Scientist: A glutamate sits on a helix of our target, with small nonpolar residues one turn before it and a histidine one turn after. The protein is a DUF2007 domain-containing protein from Cyanobacteriota, and the design is an 89-residue minibinder.

The target sequence is: MEQTHKIIEFPNLPLAVYREIAAHLRQLEGVSVDLIPQTSSEFDYYQSQIAGLSVSWTSDAETRVKQILDYYKNRY

The starting binder is: GLSEEEIFERFLEYVRKKKGEEFAEEIKKKSKNMEEFFNFLSKYDPYAGKVLMKELVERLKEGNEEHLDALFQVILELSKEAYEKYKLQ

Co-folded model of the target and the binder:
């Protein structure tokens, strides 16, 4: 089964928005999403900072995944 | 447009569908309206207050159920976490 994996970054978005995007994408069949914590050379001093989303999708889901991400890119 | 009461009722129906009547009734008991509910969520997550409430109003105007459901789901998750954090009686 072919899958695409990408790291998606939305600079300066709140944790709640990242959680919303993840919840939306997880509604799709063939899609997996993880939140990527903000990291530094030692550790992350900023609570609830998220660096991005790790998204994997099967080819059947690609159009919907891109539509959803584009919605949030233009919304927030 | 929808009134705040109608919007809150829509969210509570989503909660009933996803988590059952008991949790929806707990929300109703602890928050007499939508403003009080989102003020409580703001203690847990400051973004959840007026910002998510405002976004909910906008999404209801747009009528897209998929995007509305995504917002409802994150609000439900935040409410569960907030109630667990402040559960002590």
């Amino acid at each position: 089964m072919e899958q695409t994996h990408k790291i998606i970054e939305f600079p300066n978005l709140p944790l709640a928005v990242y959680r919303e995007i993840a919840a939306h994408l997880r509604q799709l069949e063939g899609v997996s999403v993880d939140l990527i914590p903000q990291t530094s050379s030692e550790f992350d001093y900023y609570q609830s900072q998220i660096a991005g989303l790790s998204v994997s999708w099967t080819s059947d889901a690609e159009t919907r995944v891109k539509q959803i991400l584009d919605y949030y890119k233009n919304r927030y | 447009g929808l009134s705040e009461e109608e919007i809150f009722e829509r969210f509570l129906e989503y909660v009933r569908k996803k988590k059952g009547e008991e949790f929806a009734e707990e929300i109703k008991k602890k928050s007499k309206n939508m403003e009080e509910f989102f003020n409580f969520l703001s203690k847990y997550d400051p973004y959840a207050g007026k910002v998510l409430m405002k976004e909910l109003v906008e999404r209801l105007k747009e009528g897209n159920e998929e995007h509305l459901d995504a917002l409802f789901q994150v609000i439900l998750e935040l409410s569960k976490e907030a109630y667990e954090k402040y559960k002590l009686q």

How do they meet?

Colleague: Every structure and outcome here comes from prediction, and none from measurement. That glutamate, the target's E20, forms a salt bridge with the binder's R59 on helix 4. From the same helix, Y47 rests on target P14, A16 and V17, while E55 and E62 pair with target R75. Binder helix 5 runs past target H24, A23 and R19.

Scientist: What does D69K/E81S/A82F do to the binder?

Colleague: It scores far below the starting design. The mutant has no reliable bound structure, so its contacts are unknown. Serine gives up the charge that paired E81 with target R19, whereas D69 only grazes target Q27 and A82 has no stable contact. Losing the salt bridge may matter, but the mutations cannot be separated.

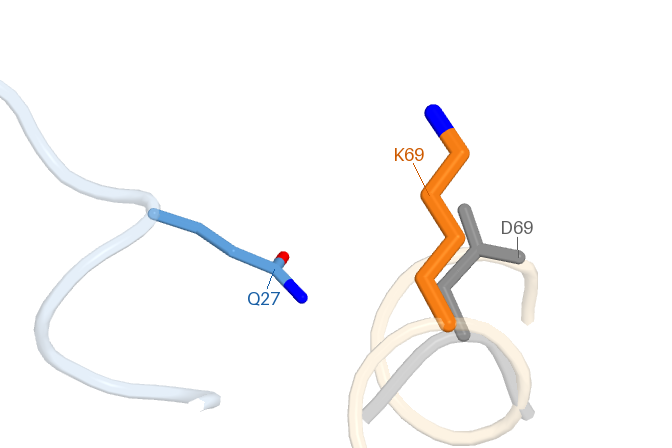
Binder mutation D69K is shown near target Q27, with the old side chain gray, the new one orange and the target's residues blue. The close-ups each come from a single predicted structure, whose polar contacts are dashed; the discussion ignores those that don't recur across predictions.

Scientist: And R10E alone?

Colleague: That is predicted to be neutral, and it is not kept. Position 10, on binder helix 1, makes no lasting target contact with either charge. Binder Y47 slips off target A16 at no apparent cost.

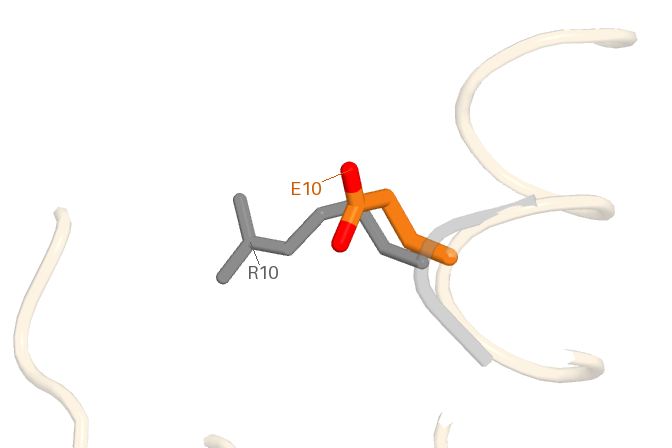
Binder mutation R10E is shown, with no target residue near enough to draw.

Scientist: How does D45W/Y47I/E55D/E62Y fare?

Colleague: It is computed to be strongly unfavorable, and the binder cannot be placed with confidence. Loop residue D45, which skims target A16, becomes bulky, and Y47 loses the ring that covers the target's nonpolar patch. Of the glutamates paired with target R75, one is shortened and the other loses its charge. Any of these could contribute.

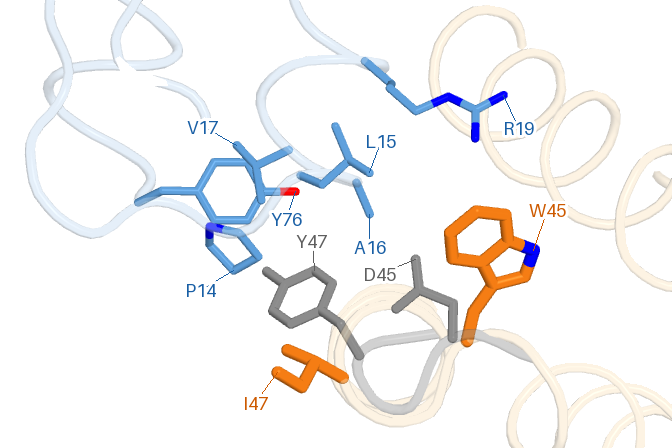
Y47I and D45W are laid onto the earlier design's pose beside target P14, A16 and V17.

Scientist: What about M34A/L60I/K61E/L78A?

Colleague: This mutant scores below the start, which remains the best design so far. Its pose is uncertain. Among the original residues only L78 even brushes the target, at R19, so the contacts do not explain the result. Trimming methionine and leucine to alanine might loosen the binder's own packing.

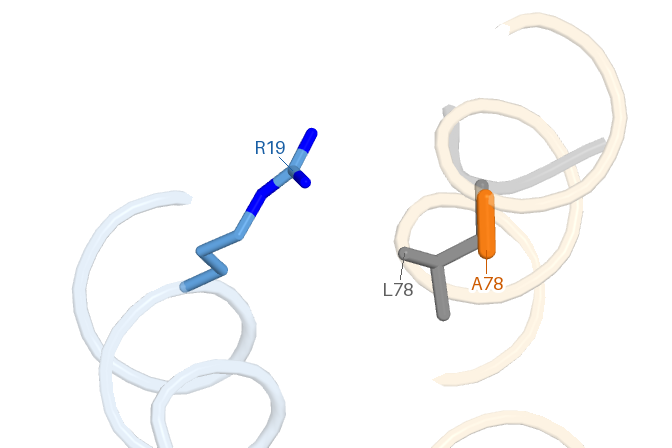
L78A is overlaid on the earlier design's pose near target R19.

Scientist: What happens with R10E/A48E/E55L?

Colleague: It is expected to enhance affinity, and all three mutations carry forward. On helix 4, A48 has no regular partner, but E48 lies against target L15 and A16 and hydrogen-bonds to the A16 backbone. Carboxylates suit the exposed backbone amides at the start of a helix. L55 trades the salt bridge with target R75 for nonpolar contact with target A16 and V17. Binder V51 and L52 settle on that patch as Y47 leaves it, and binder E62 gains a hydrogen bond to target Y71. Since R10E alone is neutral, the gain probably comes from position 48, 55 or both.

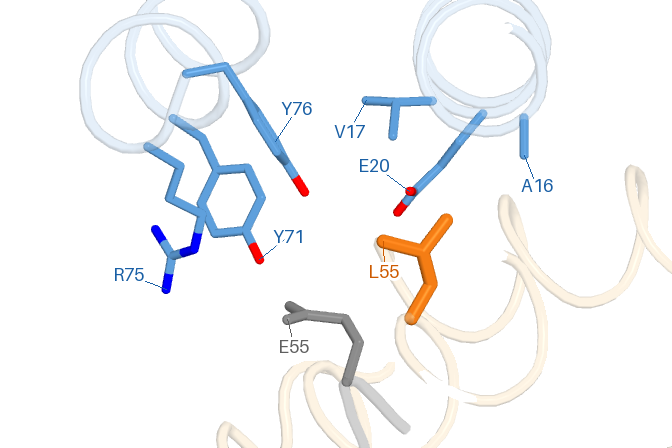
E55L is shown with target A16, V17, E20 and R75.

Scientist: From there, what does L52R/L55F/E62Q/H67L do?

Colleague: It is predicted to be highly deleterious, leaving no trustworthy pose. The leucines facing target A16 become charged or larger. E62Q removes the charge paired with target R75, and leucine cannot make H67's hydrogen bonds to target H24 and Y72. No single cause can be picked out.

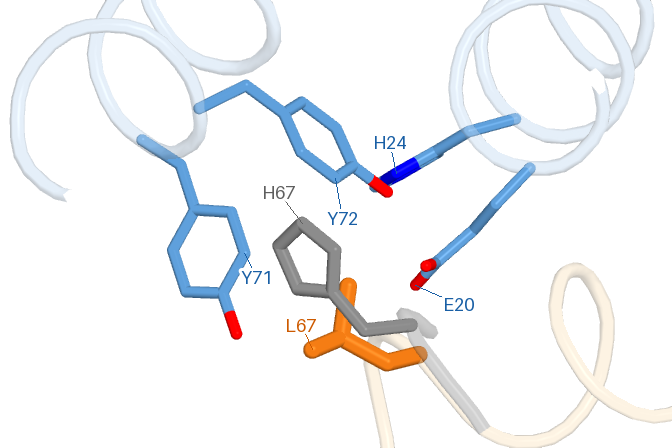
H67L is placed on the earlier design's pose among target E20, H24, Y71 and Y72.

Scientist: And E48S/L52N/Q73M/L78M?

Colleague: That scores far below the best design so far. S48 loses the glutamate's hold on target L15 and A16, and polar N52 hardly reaches that alanine. Binder L71 also leaves target E20. M73 keeps target A23 and adds Q27, while M78, like the leucine, only skims target R19. The lost contacts at the start of the target helix are a plausible cause.

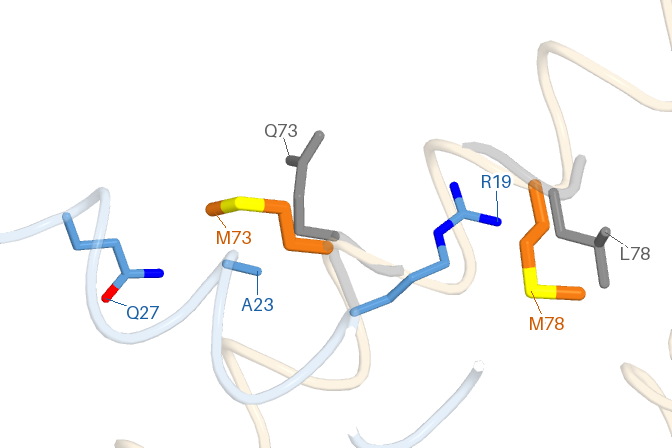
Q73M and L78M are shown alongside target R19, A23 and Q27.

Scientist: What about H67T by itself?

Colleague: The mutation is computed to be favorable and is kept. On helix 5, H67 sits against target H24, Y71 and Y72, hydrogen-bonding to H24 and Y72. Threonine retains only the Y71 packing. Binder E66 gains a backbone hydrogen bond to target Q27, though binder L71 loses touch with target E20. Perhaps the smaller residue lets the helix seat more comfortably, outweighing the histidine's bonds.

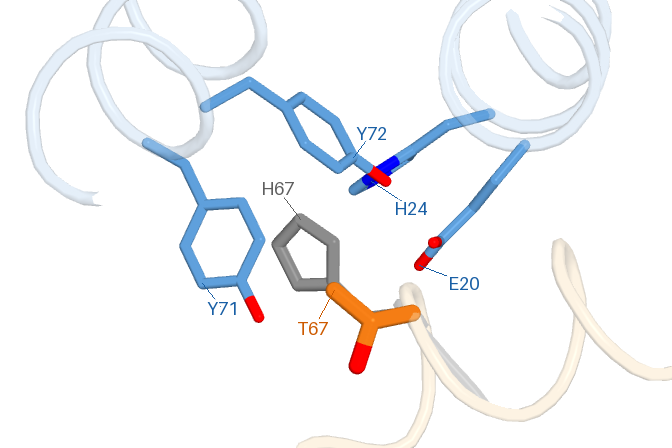
H67T is shown among target E20, H24, Y71 and Y72.

Scientist: How does E48Q/R59K/T67M compare?

Colleague: It is expected to reduce affinity. Q48 stays on target L15 and hydrogen-bonds to target R19, but leaves A16. K59 preserves the salt bridge to target E20, yet lacks arginine's packing there and its hydrogen bond to target Y76. M67 adds contact with target H24, while binder E66 loses its backbone bond to target Q27. Arginine's broad tip may serve neighboring partners better than lysine's, though this mutant does not isolate that.

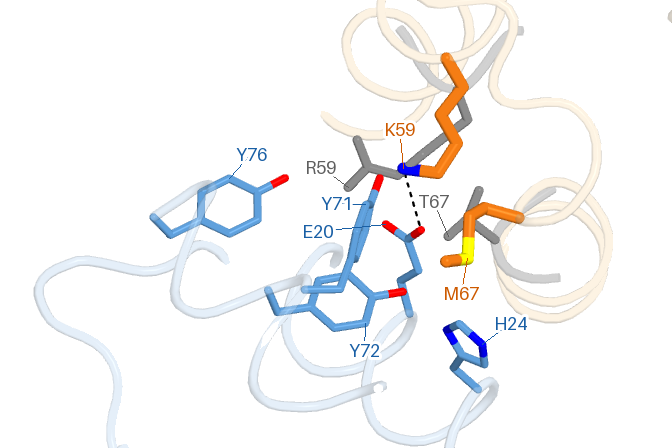
R59K and T67M are shown with target E20, H24, Y71 and Y76.

Scientist: What comes of V57P/E66D/E77D/L78F?

Colleague: It scores above the best design so far and replaces it. The mutated residues' contacts hardly explain why. D66 keeps the glutamate's links to target H24, Q27 and R64, D77 and F78 only brush target R19, and position 57 stays off the interface. Elsewhere, binder T67 gains target H24 and binder L71 regains target E20, while L55 leaves target A16. Proline can bend a helix, so a small repositioning is possible.

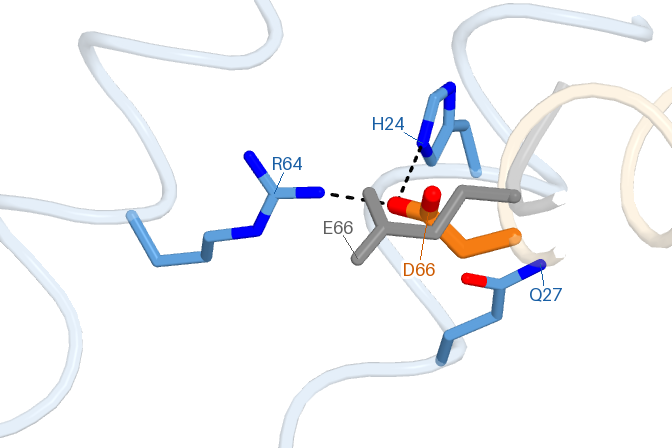
E66D is shown beside target H24, Q27 and R64.

Scientist: And A70N?

Colleague: That one is computed to be strongly unfavorable. Binder A70 nestles against target A23 and H24. Asparagine keeps those contacts and hydrogen-bonds to target Q27, but binder D66 loses its own bond to Q27 and its hold on H24. The likely reading is that this spot has little room, so a larger side chain displaces its neighbor.

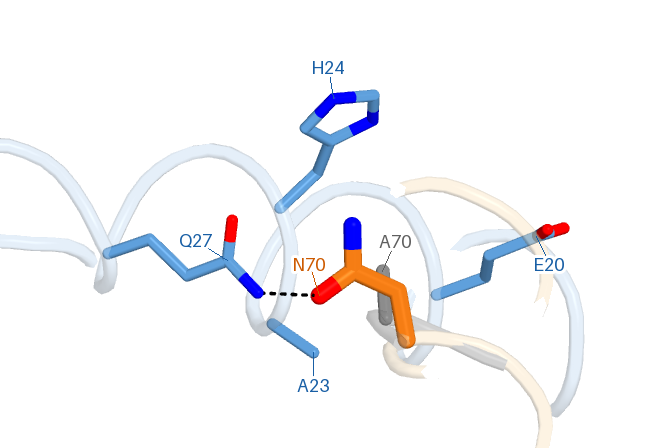
A70N is shown against target E20, A23, H24 and Q27.

Scientist: What does N39D/D69K/I75M/L88N do?

Colleague: It is predicted to be beneficial, and the whole set carries forward. Binder positions 39, 75 and 88 have no persistent target contact before or after, and 69 still only grazes target Q27, so the effect looks indirect. Binder E48 gains a hydrogen bond to the backbone of target L15, F78 meets that leucine, and V74 reaches target A16, although D66 lets go of target H24. D69K also appears in the first mutant, so a poor combination need not condemn each member.

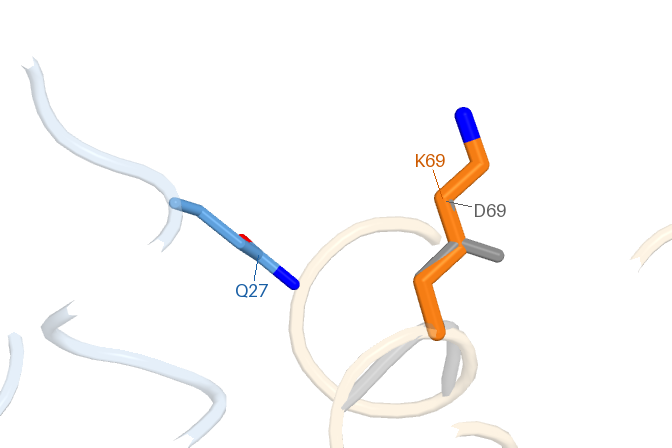
D69K is shown next to target Q27.

Scientist: What about L71R?

Colleague: It is expected to reduce affinity sharply. Binder L71 lies against target E20, and arginine keeps that contact and adds a salt bridge. Binder D66 returns to target H24, while L55 loses target V17. The contacts alone do not account for so large a drop. Burying a long, charged side chain may cost more than it returns, especially as binder R59 already pairs with that glutamate.

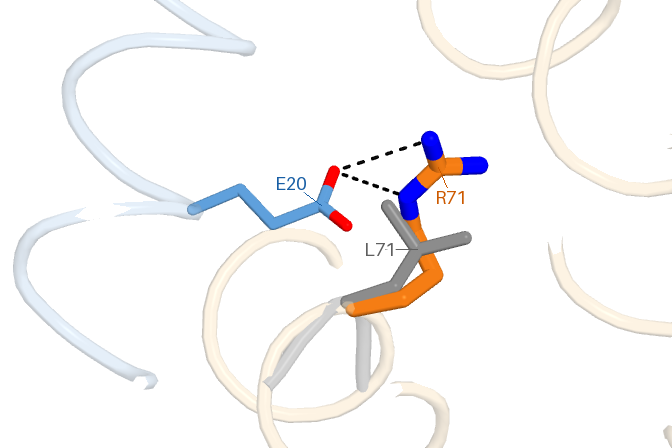
L71R is shown facing target E20.

Scientist: And E48F/T67L/L71R/V74L?

Colleague: This scores far below the best design so far, with no dependable pose. Phenylalanine cannot make E48's hydrogen bonds to the backbone of target L15 and A16. Larger leucines replace T67, against target H24 and Y71, and V74, against target A16, R19 and E20. Because L71R is so unfavorable alone, the others cannot be judged individually.

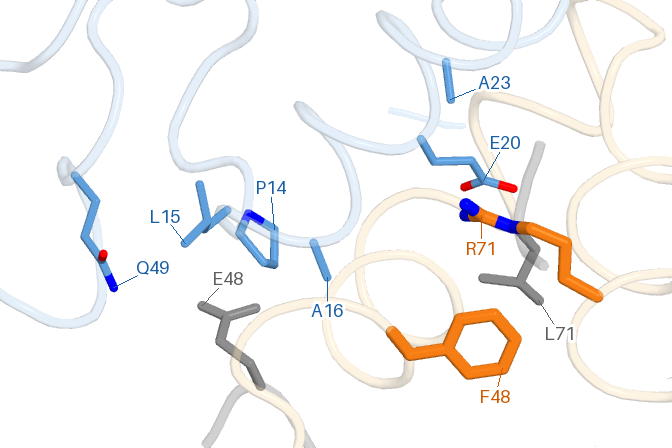
E48F and L71R are superimposed on the earlier design's pose near target L15, A16 and E20.

Scientist: How does D45E/L55H/R59V/L71M come out?

Colleague: It is predicted to be severely deleterious. V59 scarcely reaches the target, giving up arginine's salt bridge to E20 and hydrogen bond to Y76. H55 exchanges packing on target V17 for hydrogen bonds to target E20, R75 and Y76. M71 still rests on target E20, and position 45 stays clear. Losing the arginine is a reasonable suspect, though it is not changed alone.

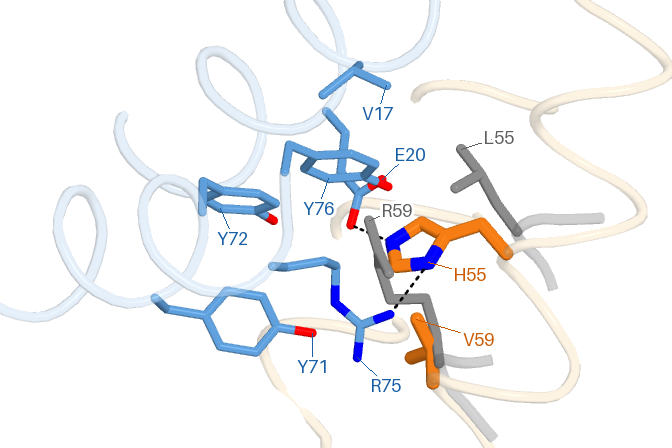
L55H and R59V are shown with target V17, E20, R75 and Y76.

Scientist: What does L55A do?

Colleague: It scores about level with the best design so far, so leucine stays. Alanine loses the contact with target V17, while binder R59 settles against target Y71 and moves away from the like charge of target R75. These shifts may offset each other, or leucine's packing may contribute little.

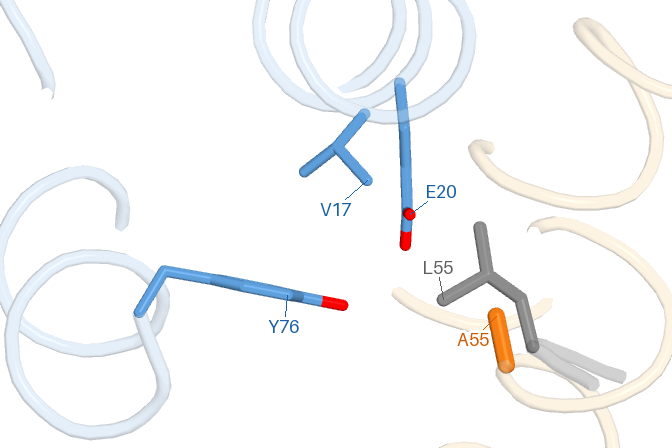
L55A is shown near target V17, E20 and Y76.

Scientist: Which design is best overall?

Colleague: The one carrying R10E/N39D/A48E/E55L/V57P/E66D/H67T/D69K/I75M/E77D/L78F/L88N. It scores far above the start, and its interface is predicted with confidence.

Its sequence is: GLSEEEIFEEFLEYVRKKKGEEFAEEIKKKSKNMEEFFDFLSKYDPYEGKVLMKLLPERLKEGNEDTLKALFQVMLDFSKEAYEKYKNQ

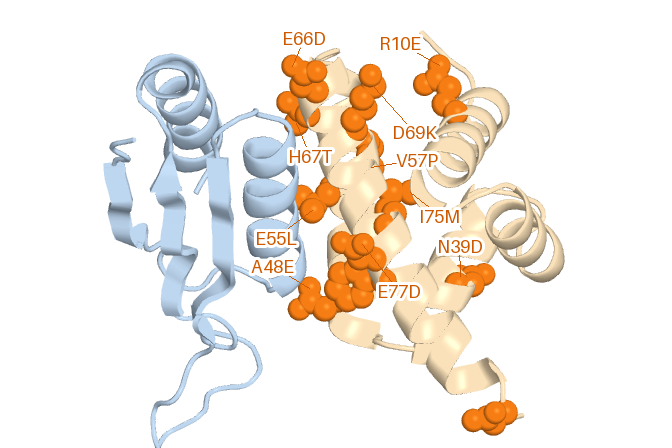
The final complex is shown with the target pale blue, the binder pale orange and side chains that differ from the start as orange spheres.

Scientist: So what does this target want from a binder?

Colleague: The predictions favor two helices combining nonpolar packing with well-placed charges. On binder helix 4, that means glutamate at 48 for the backbone of target L15 and A16, nonpolar V51 and L52 over that alanine, arginine at 59 for target E20 and Y76, and glutamate at 62 for target Y71 and R75. Position 55 accepts leucine or alanine.

On helix 5, they favor compact threonine at 67 and alanine at 70 beside target H24, leucine at 71 against target E20, and nonpolar V74 and F78 over target A16 and R19. Acidic residues at binder 66 and 81 pair with target R64 and R19, respectively.

Single mutations support the choices at 67, 70 and 71, while most of the rest leans on contacts and combined mutants. The predictions argue against enlarging 70 or putting arginine at 71, even for a new hydrogen bond or salt bridge, and more tentatively against giving up E48 or R59.